Reshaping a nanobody against a DUF7079 protein

The target is a DUF7079 domain-containing protein from Portibacter lacus. Its site is a largely helical surface, mixing greasy and charged side chains, beside a loop near the N-terminus.

Target sequence: MNKEKQVRMKKIPFNKKDLVKRKPIWIAISNLYLDTELQDYQHKNIAKIINESPYSLAEVQAIDKYEVFPILKTNLISVAGAWSGFKEDWLVKSILEKLEKQNFYNDSMIKISYYFMGKITRESWEKIRAEFLRLQS

Starting nanobody: QVQLQESGGGLVQAGGSLRLSCAASAALDDIDVTGWYRQAPGKERAAAAAASDGVTYHAADSVKGRFTISRDNAKNTVYLQMNSLKPEDTAVYYCAADLDFNGDFAYWGQGTQVTVSS

Predicted structure:
């Protein structure tokens, strides 16, 4: 019987050599920020992409919190805009620019904003986690 | 699980200061974000301020520059320093903490009453 351990979503390092493995994750989890409700098949696909990656589920959630959420959080709370997907080149560029400018203050502000706004994606993460665990069995 | 207990409330004159304490049952190193909320009479509970890594964010504009959150890891205690208090600050104050463990969210204390007289 597998028991899920609580694991902190600690920021993980990013180096340029990580881009190849990180980029599919960024694109997959950006779907959590679309203006439309995700369907079950979308949660299954995201879970599959995570399962095929070198990252743990906790690491992907940290990538979301520290790398994707800061870029895309306003789409969930603003006037409806992106419902068909984010442009991949724009998303990747935006994340890379933010990672280059990362500092202690910005990380602290991410933690605070995620505390207030991160619950917006909680239901999607619960569904993705369930699908991910099914793939592990 | 984290248990939180607020203390330090009371009656204070307008313009005065008060420091609230929030004792945590877990080591503060495991707490990423601490928040302070308040519920004024007849109103809903609302965020006042939150902090991470010594950086204070003021969720309510009315407290900007007057409220500061700090922590003492040796005592597992979070503090809310309230300066230049106004009657409008009268409320029950609650501390909250986020452990950030796979979707775990804020834990709440029991609250402490702050009353600011004119």
């Amino acid at each position: 019987m597998n028991k899920e351990k609580q694991v902190r979503m600690k920021k993980i390092p990013f180096n340029k050599k990580d881009l190849v493995k990180r980029k599919p994750i960024w694109i997959a989890i950006s779907n959590l920020y679309l203006d439309t409700e995700l369907q079950d098949y979308q949660h299954k696909n995201i879970a599959k992409i995570i399962n095929e990656s070198p990252y743990s589920l906790a690491e992907v959630q940290a990538i979301d919190k520290y790398e994707v959420f800061p870029i895309l959080k306003t789409n969930l709370i603003s006037v409806a805009g992106a419902w068909s997907g984010f442009k991949e080149d724009w998303l990747v560029k935006s994340i890379l620019e933010k990672l280059e400018k990362q500092n202690f203050y910005n990380d602290s502000m991410i933690k605070i904003s995620y505390y207030f706004m991160g619950k917006i994606t909680r239901e999607s993460w619960e569904k993705i986690r369930a699908e991910f665990l099914r793939l592990q069995s | 699980q984290v248990q939180l207990q607020e203390s330090g409330g009371g009656l204070v004159q307008a313009g005065g200061s008060l420091r609230l304490s929030c004792a945590a049952s877990a080591a503060l190193d495991d707490i990423d974000v601490t928040g302070w909320y308040r519920q004024a009479p007849g109103k809903e509970r609302a965020a006042a301020a939150a902090a991470s890594d010594g950086v204070t964010y003021h969720a309510a504009d009315s407290v900007k520059g007057r409220f500061t959150i700090s922590r003492d890891n040796a005592k597992n205690t979070v503090y809310l320093q309230m300066n230049s208090l106004k009657p409008e600050d009268t409320a029950v104050y609650y501390c909250a903490a986020d452990l950030d463990f796979n979707g775990d969210f804020a834990y709440w204390g029991q609250g402490t009453q702050v009353t600011v007289s004119s």

Every structure and binding effect here is computed, not measured. Numbering is sequential along each chain, without an antibody scheme. Changes are always in the nanobody, and the residues they touch belong to the target. Each mutant is compared with its parent, the best design so far.

In CDR3, Asp104 hydrogen-bonds to target Gln6, and Phe105 rests against Lys119 and Arg122. Would Asp104Leu with Phe105Leu be a predicted upgrade? No, more of a wash. Leu104 only grazes Gln6 and Leu105 finds no steady partner, while nanobody Val33 and Tyr37 pick up target Ile112 and Phe116. The old contacts seem replaceable, but the parent stays.

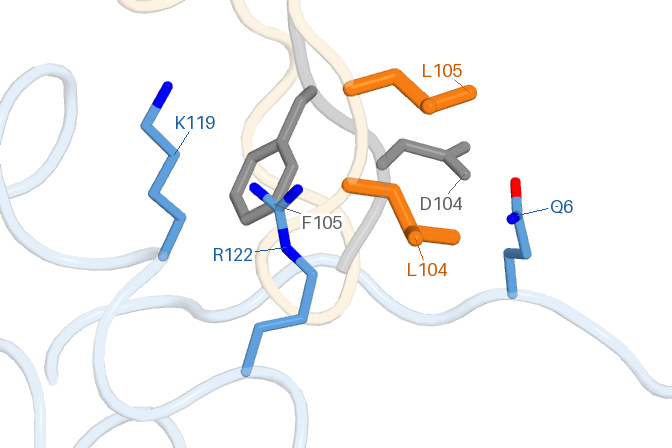
Asp104Leu and Phe105Leu near target Gln6, Lys119 and Arg122, with old side chains gray, new ones orange and target residues blue. In every panel, a dashed line is a polar contact in that particular model; a bond that most other predictions lack is treated as absent in the text.

Asp98 touches target Tyr115, Leu99 has no steady partner, and Phe101 lies along Gln6, Val7 and Arg8. Does combining Asp98Pro, Leu99Phe and Phe101Tyr gain or lose predicted affinity? It loses affinity, with no reliable placement on the target. Proline may constrain CDR3 awkwardly, though any of these changes could be responsible.

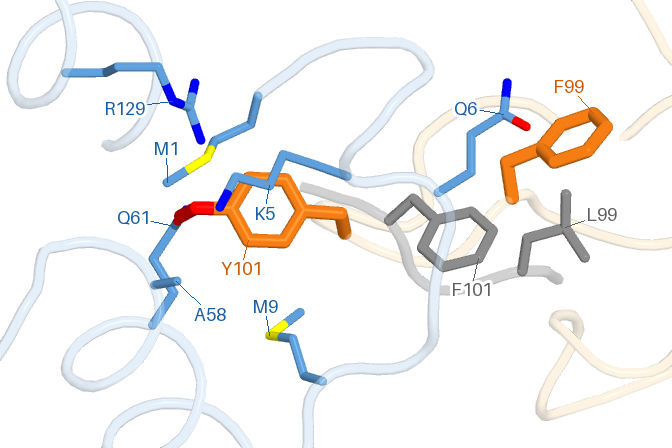
Phe101Tyr and Leu99Phe with target Lys5, Gln6 and Met9.

Val33 in CDR1 sits against target Lys111 and Tyr115, Tyr57 in CDR2 covers Ile112 and Phe116, and Ala96 grazes Tyr115. How does Val33Ile with Tyr57Asn and Ala96Ile fare in prediction? It fares worse, and its position is uncertain. Losing an aromatic cover over greasy residues is one plausible cause.

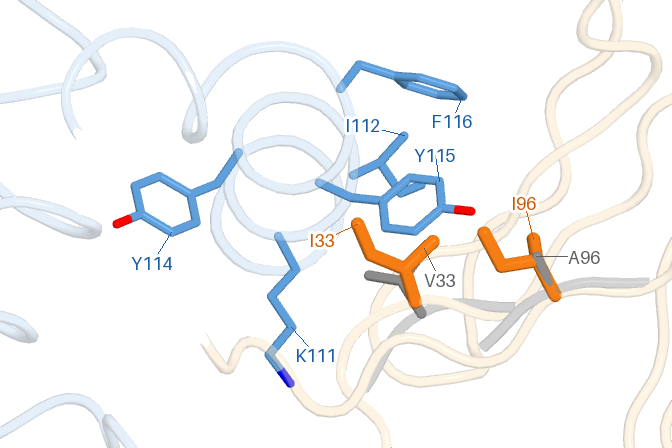
Val33Ile and Ala96Ile, overlaid on the parent's pose, near target Lys111, Ile112 and Tyr115.

Ser52 touches target Lys111 and Ile112, Asn102 hydrogen-bonds to the Lys5 backbone, and Phe105 meets Lys119 and Arg122. True or false: Ser52Phe, Asn102Asp and Phe105Tyr together strengthen predicted binding? False; it weakens, and no clear arrangement emerges. A ring might crowd the serine's spot, but this mutant cannot show that.

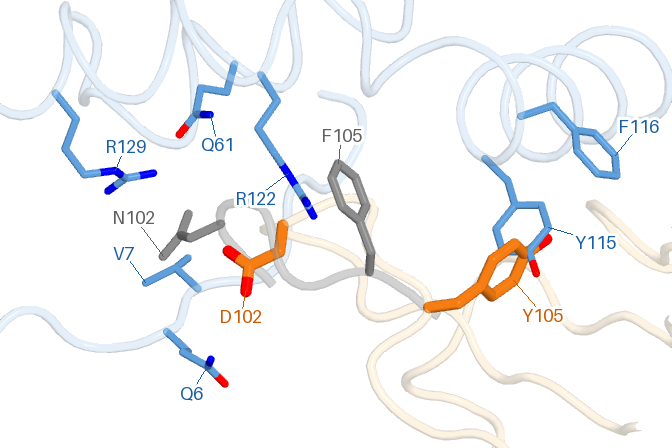
Asn102Asp and Phe105Tyr, overlaid on the parent's pose, near target Gln6, Val7 and Arg122.

Asp53 in CDR2 touches target Phe104, hydrogen-bonds to Ser108 and forms a salt bridge with Lys111. Ala51 brushes Ile112, and Phe101 lines the N-terminal loop. Suppose we make Ala51Leu, Asp53His and Phe101Trp: is that a predicted upgrade? No, a downgrade, without a dependable fit. Histidine lacks the negative charge that pairs with lysine, which may contribute.

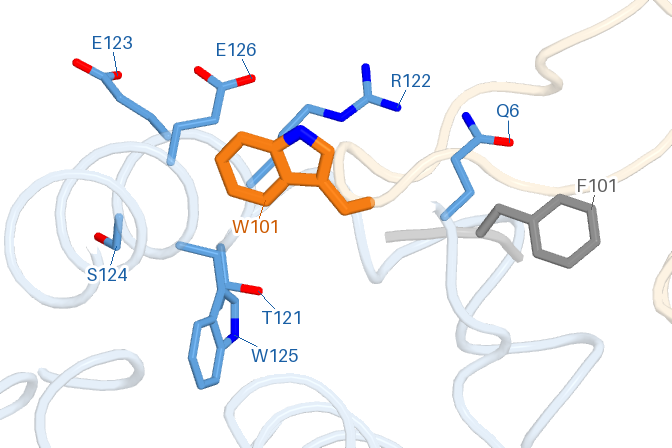
Phe101Trp, overlaid on the parent's pose, with target Gln6, Arg122 and Trp125.

Does Asn102Asp alone, at the hydrogen bond to the target's Lys5 backbone, gain or lose predicted affinity? It loses affinity, and the placement becomes doubtful. Aspartate has asparagine's shape but cannot donate a side-chain hydrogen bond, and its charge may be unwelcome at this spot.

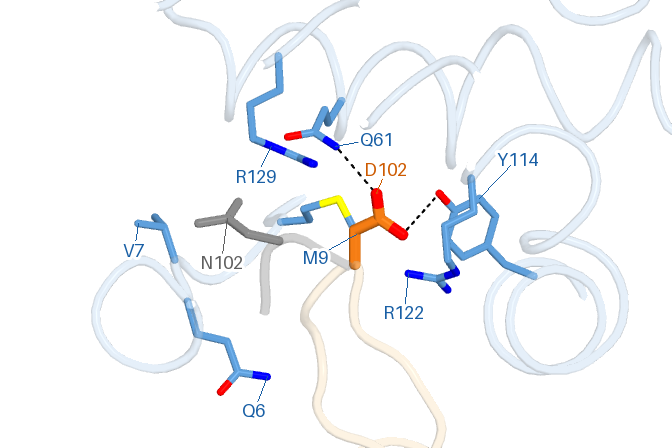
Asn102Asp with target Gln6, Val7 and Met9.

How does the prediction fare with Val33Met, against target Lys111 and Tyr115, plus Asn102Trp, at the Lys5 backbone? It fares worse, with no settled pose. Both side chains grow, so either could be crowding its surroundings.

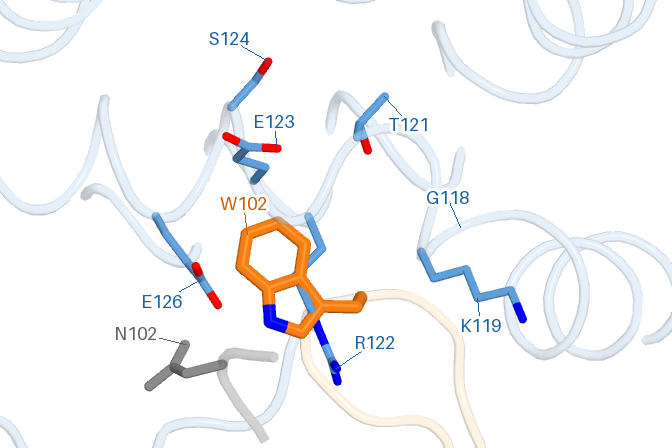
Asn102Trp, overlaid on the parent's pose, near target Lys119, Arg122 and Glu123.

True or false: Ala96Val, at the edge of target Tyr115, with Phe101Leu, along Gln6 to Arg8, improves predicted binding? False; it gets weaker, and the complex is poorly defined. Leucine may cover the loop less well than a flat ring, although valine could also be at fault.

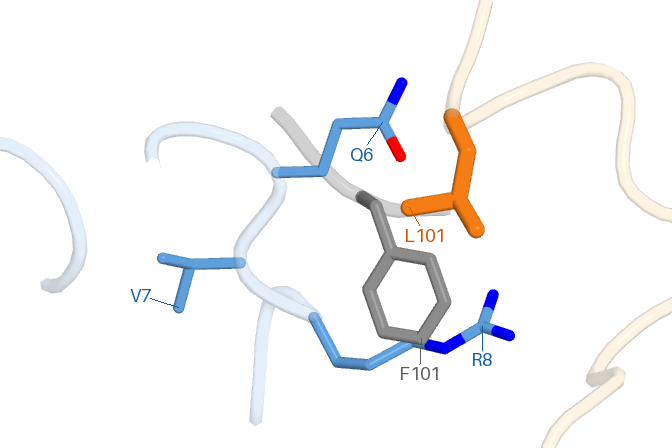
Phe101Leu beside target Gln6, Val7 and Arg8.

Suppose Asp53Phe replaces the partner of target Ser108 and Lys111, and Asn102Trp that of the Lys5 backbone. Is an upgrade expected? No, a downgrade, with no trustworthy pose. Phenylalanine cannot make the aspartate's polar links, but its effect is tangled with the tryptophan's.

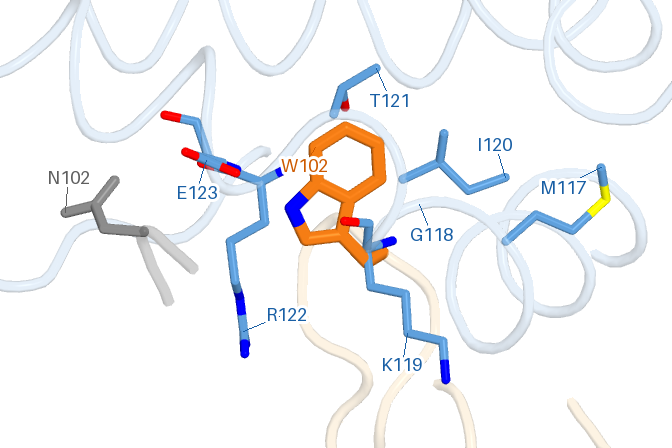
Asn102Trp, overlaid on the parent's pose, near target Gly118, Lys119 and Arg122.

Does Val33Met by itself, against target Lys111 and Tyr115, gain or lose predicted affinity? It loses affinity and cannot be placed with confidence. Methionine is also hydrophobic, so the likelier problem is fitting a longer chain where compact valine sits.

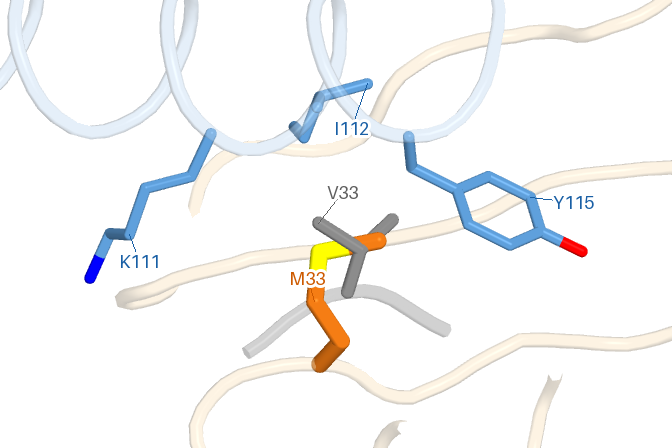
Val33Met with target Lys111, Ile112 and Tyr115.

Ala51 makes only glancing contact with target Ile112. How does Ala51Trp fare in prediction? It fares worse, leaving the pose unresolved. Light contact need not mean spare room, and the large ring may disturb neighboring CDR2 residues.

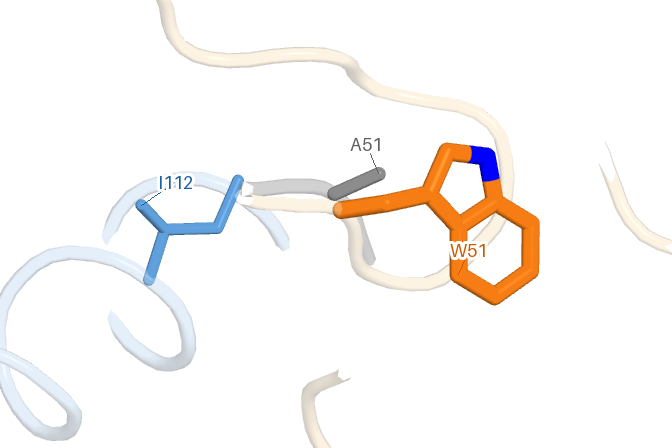
Ala51Trp beside target Ile112.

Asp32 in CDR1 forms salt bridges with target Arg8 and Lys65 and touches Lys111, while the Gly103 backbone hydrogen-bonds to Arg122. True or false: Asp32Glu with Gly103Asp strengthens predicted binding? True, it improves, and this becomes the parent. Glu32 keeps Lys65 and Lys111 but drops Arg8, and nanobody Asp100 loses its own bridge to Lys65. Asp103 keeps the backbone bond and now lies against Arg122. Acids suit these basic neighbors, but the contacts do not clearly explain the gain.

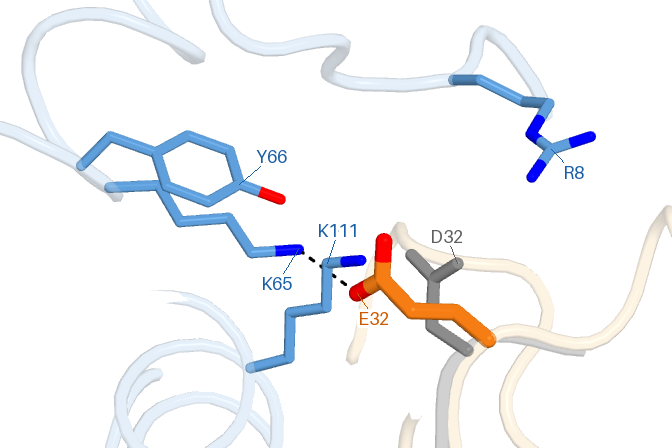
Asp32Glu with target Arg8, Lys65 and Lys111.

Glu32 now pairs with target Lys65, Asp98 touches Tyr115, and Phe101 rests on Gln6. Would Glu32Tyr, Asp98Gly and Phe101Leu together be a predicted upgrade? No, a large downgrade, with no credible placement. Losing the salt bridge while loosening CDR3 could explain it.

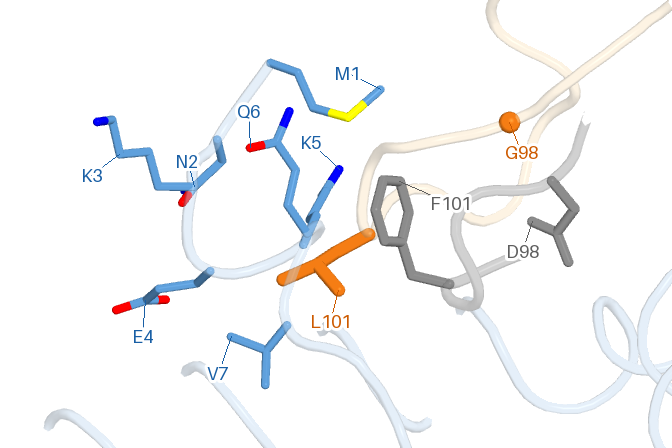
Phe101Leu and Asp98Gly, overlaid on the parent's pose, near target Lys5, Gln6 and Val7.

In this parent, Asn102 has no steady partner, Asp103 meets target Arg122, and Phe105 touches Tyr115. Does combining Asn102Ala, Asp103Phe and Phe105Pro gain or lose predicted affinity? It gains affinity, and all three changes carry forward. Phe103 nestles among target Leu57, Gln61, Trp125, Glu126 and Arg129. Ala102 makes a backbone hydrogen bond with Val7, Pro105 just brushes Arg122, and nanobody Asp100 regains Lys65 and side-chain contact with Met9. Burying the new ring probably helps, though the credit cannot be divided.

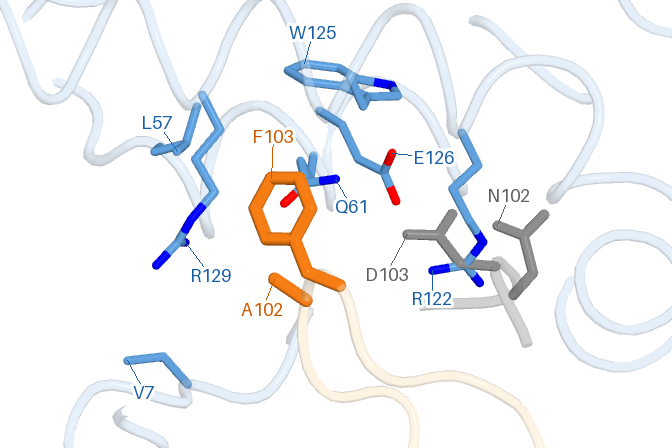
Asp103Phe and Asn102Ala, with the old binder overlaid on the new pose, near target Val7, Gln61, Trp125 and Arg129.

How does Phe103Tyr, in that niche beside target Trp125, fare in prediction? It fares about equally, so phenylalanine stays. Tyrosine hydrogen-bonds to Gln61 and keeps Trp125 and Arg129 but leaves Leu57 and Glu126. Nanobody Asp100 trades Lys65 and its packing on Met9 for a bridge to Arg8. Gains and losses apparently cancel.

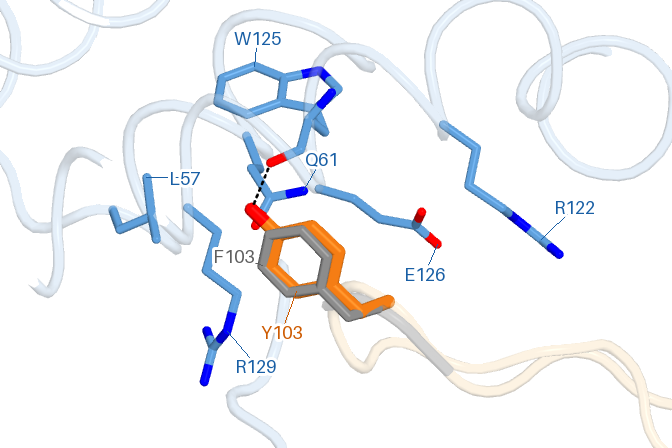
Phe103Tyr with target Gln61, Trp125 and Arg129.

Asp100 touches target Met9, hydrogen-bonds to it backbone to backbone, and pairs with Lys65. True or false: Asp100Gly strengthens predicted binding? True, it improves, giving a new parent. The salt bridge goes but the backbone bond survives, while the nanobody's Leu99 backbone bonds to Arg8 and Ala102 settles against Met9. Glycine's flexibility may let CDR3 fit the target loop more closely.

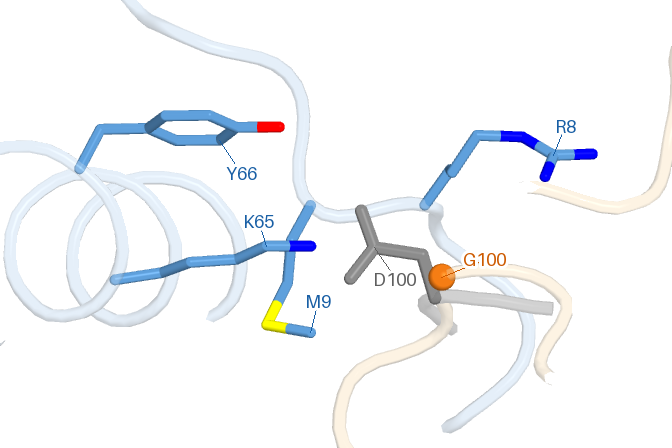
Asp100Gly with target Arg8, Met9 and Lys65.

Ala102 touches target Met9 and Gln61, Phe103 fills its niche, and Asp104 skims Arg122. Suppose we make Ala102Val, Phe103Leu and Asp104Gly: is that a predicted upgrade? No, roughly a wash, and the parent stays. Val102 meets Met9, Ala58 and the Val7 backbone, Leu103 lies against Arg122 and Glu126, and the Gly104 backbone bonds to Arg122. These may offset the lost packing on Trp125 and Arg129.

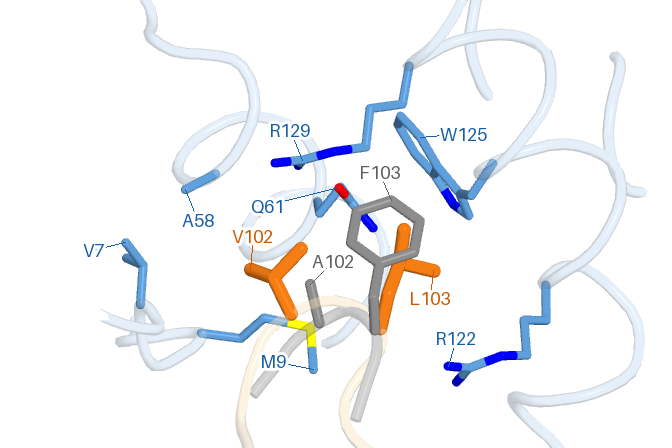
Phe103Leu and Ala102Val with target Met9, Arg122 and Trp125.

The best design carries Asp32Glu, Asp100Gly, Asn102Ala, Gly103Phe and Phe105Pro. It is predicted to bind far better than the start, with a confidently modelled interface.

Final sequence: QVQLQESGGGLVQAGGSLRLSCAASAALDDIEVTGWYRQAPGKERAAAAAASDGVTYHAADSVKGRFTISRDNAKNTVYLQMNSLKPEDTAVYYCAADLGFAFDPAYWGQGTQVTVSS

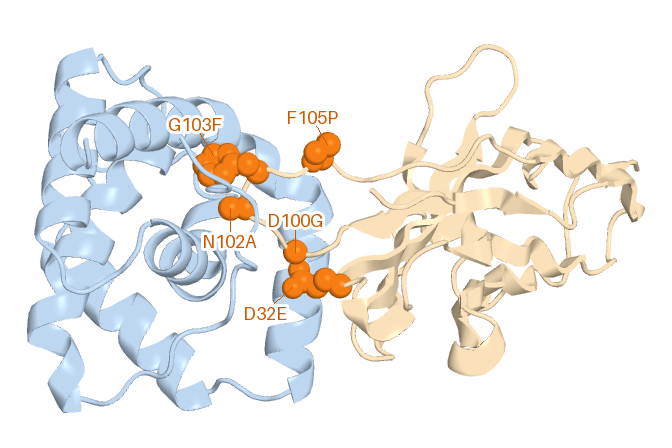
The final complex, with the target pale blue, the nanobody pale orange and changed side chains as orange spheres.

The predictions favor keeping nanobody Val33, Tyr37, Ala47, Ala50, Val55 and Tyr57 as a hydrophobic cover over the target surface that includes Tyr105, Ile112, Tyr115 and Phe116. They favor acids at nanobody positions 32 and 53, facing target Lys65 and Lys111, although neither acid is removed on its own.

In CDR3, they favor glycine at 100 for backbone pairing with target Met9, phenylalanine at 101 along Gln6 to Arg8, and a small nonpolar residue at 102. Position 103 suits phenylalanine or tyrosine beside target Trp125 and Arg129, with leucine tolerated alongside other changes, while 104 and 105 appear forgiving. The changes to avoid, by these predictions, are extra bulk at 33 or 51 and aspartate at 102.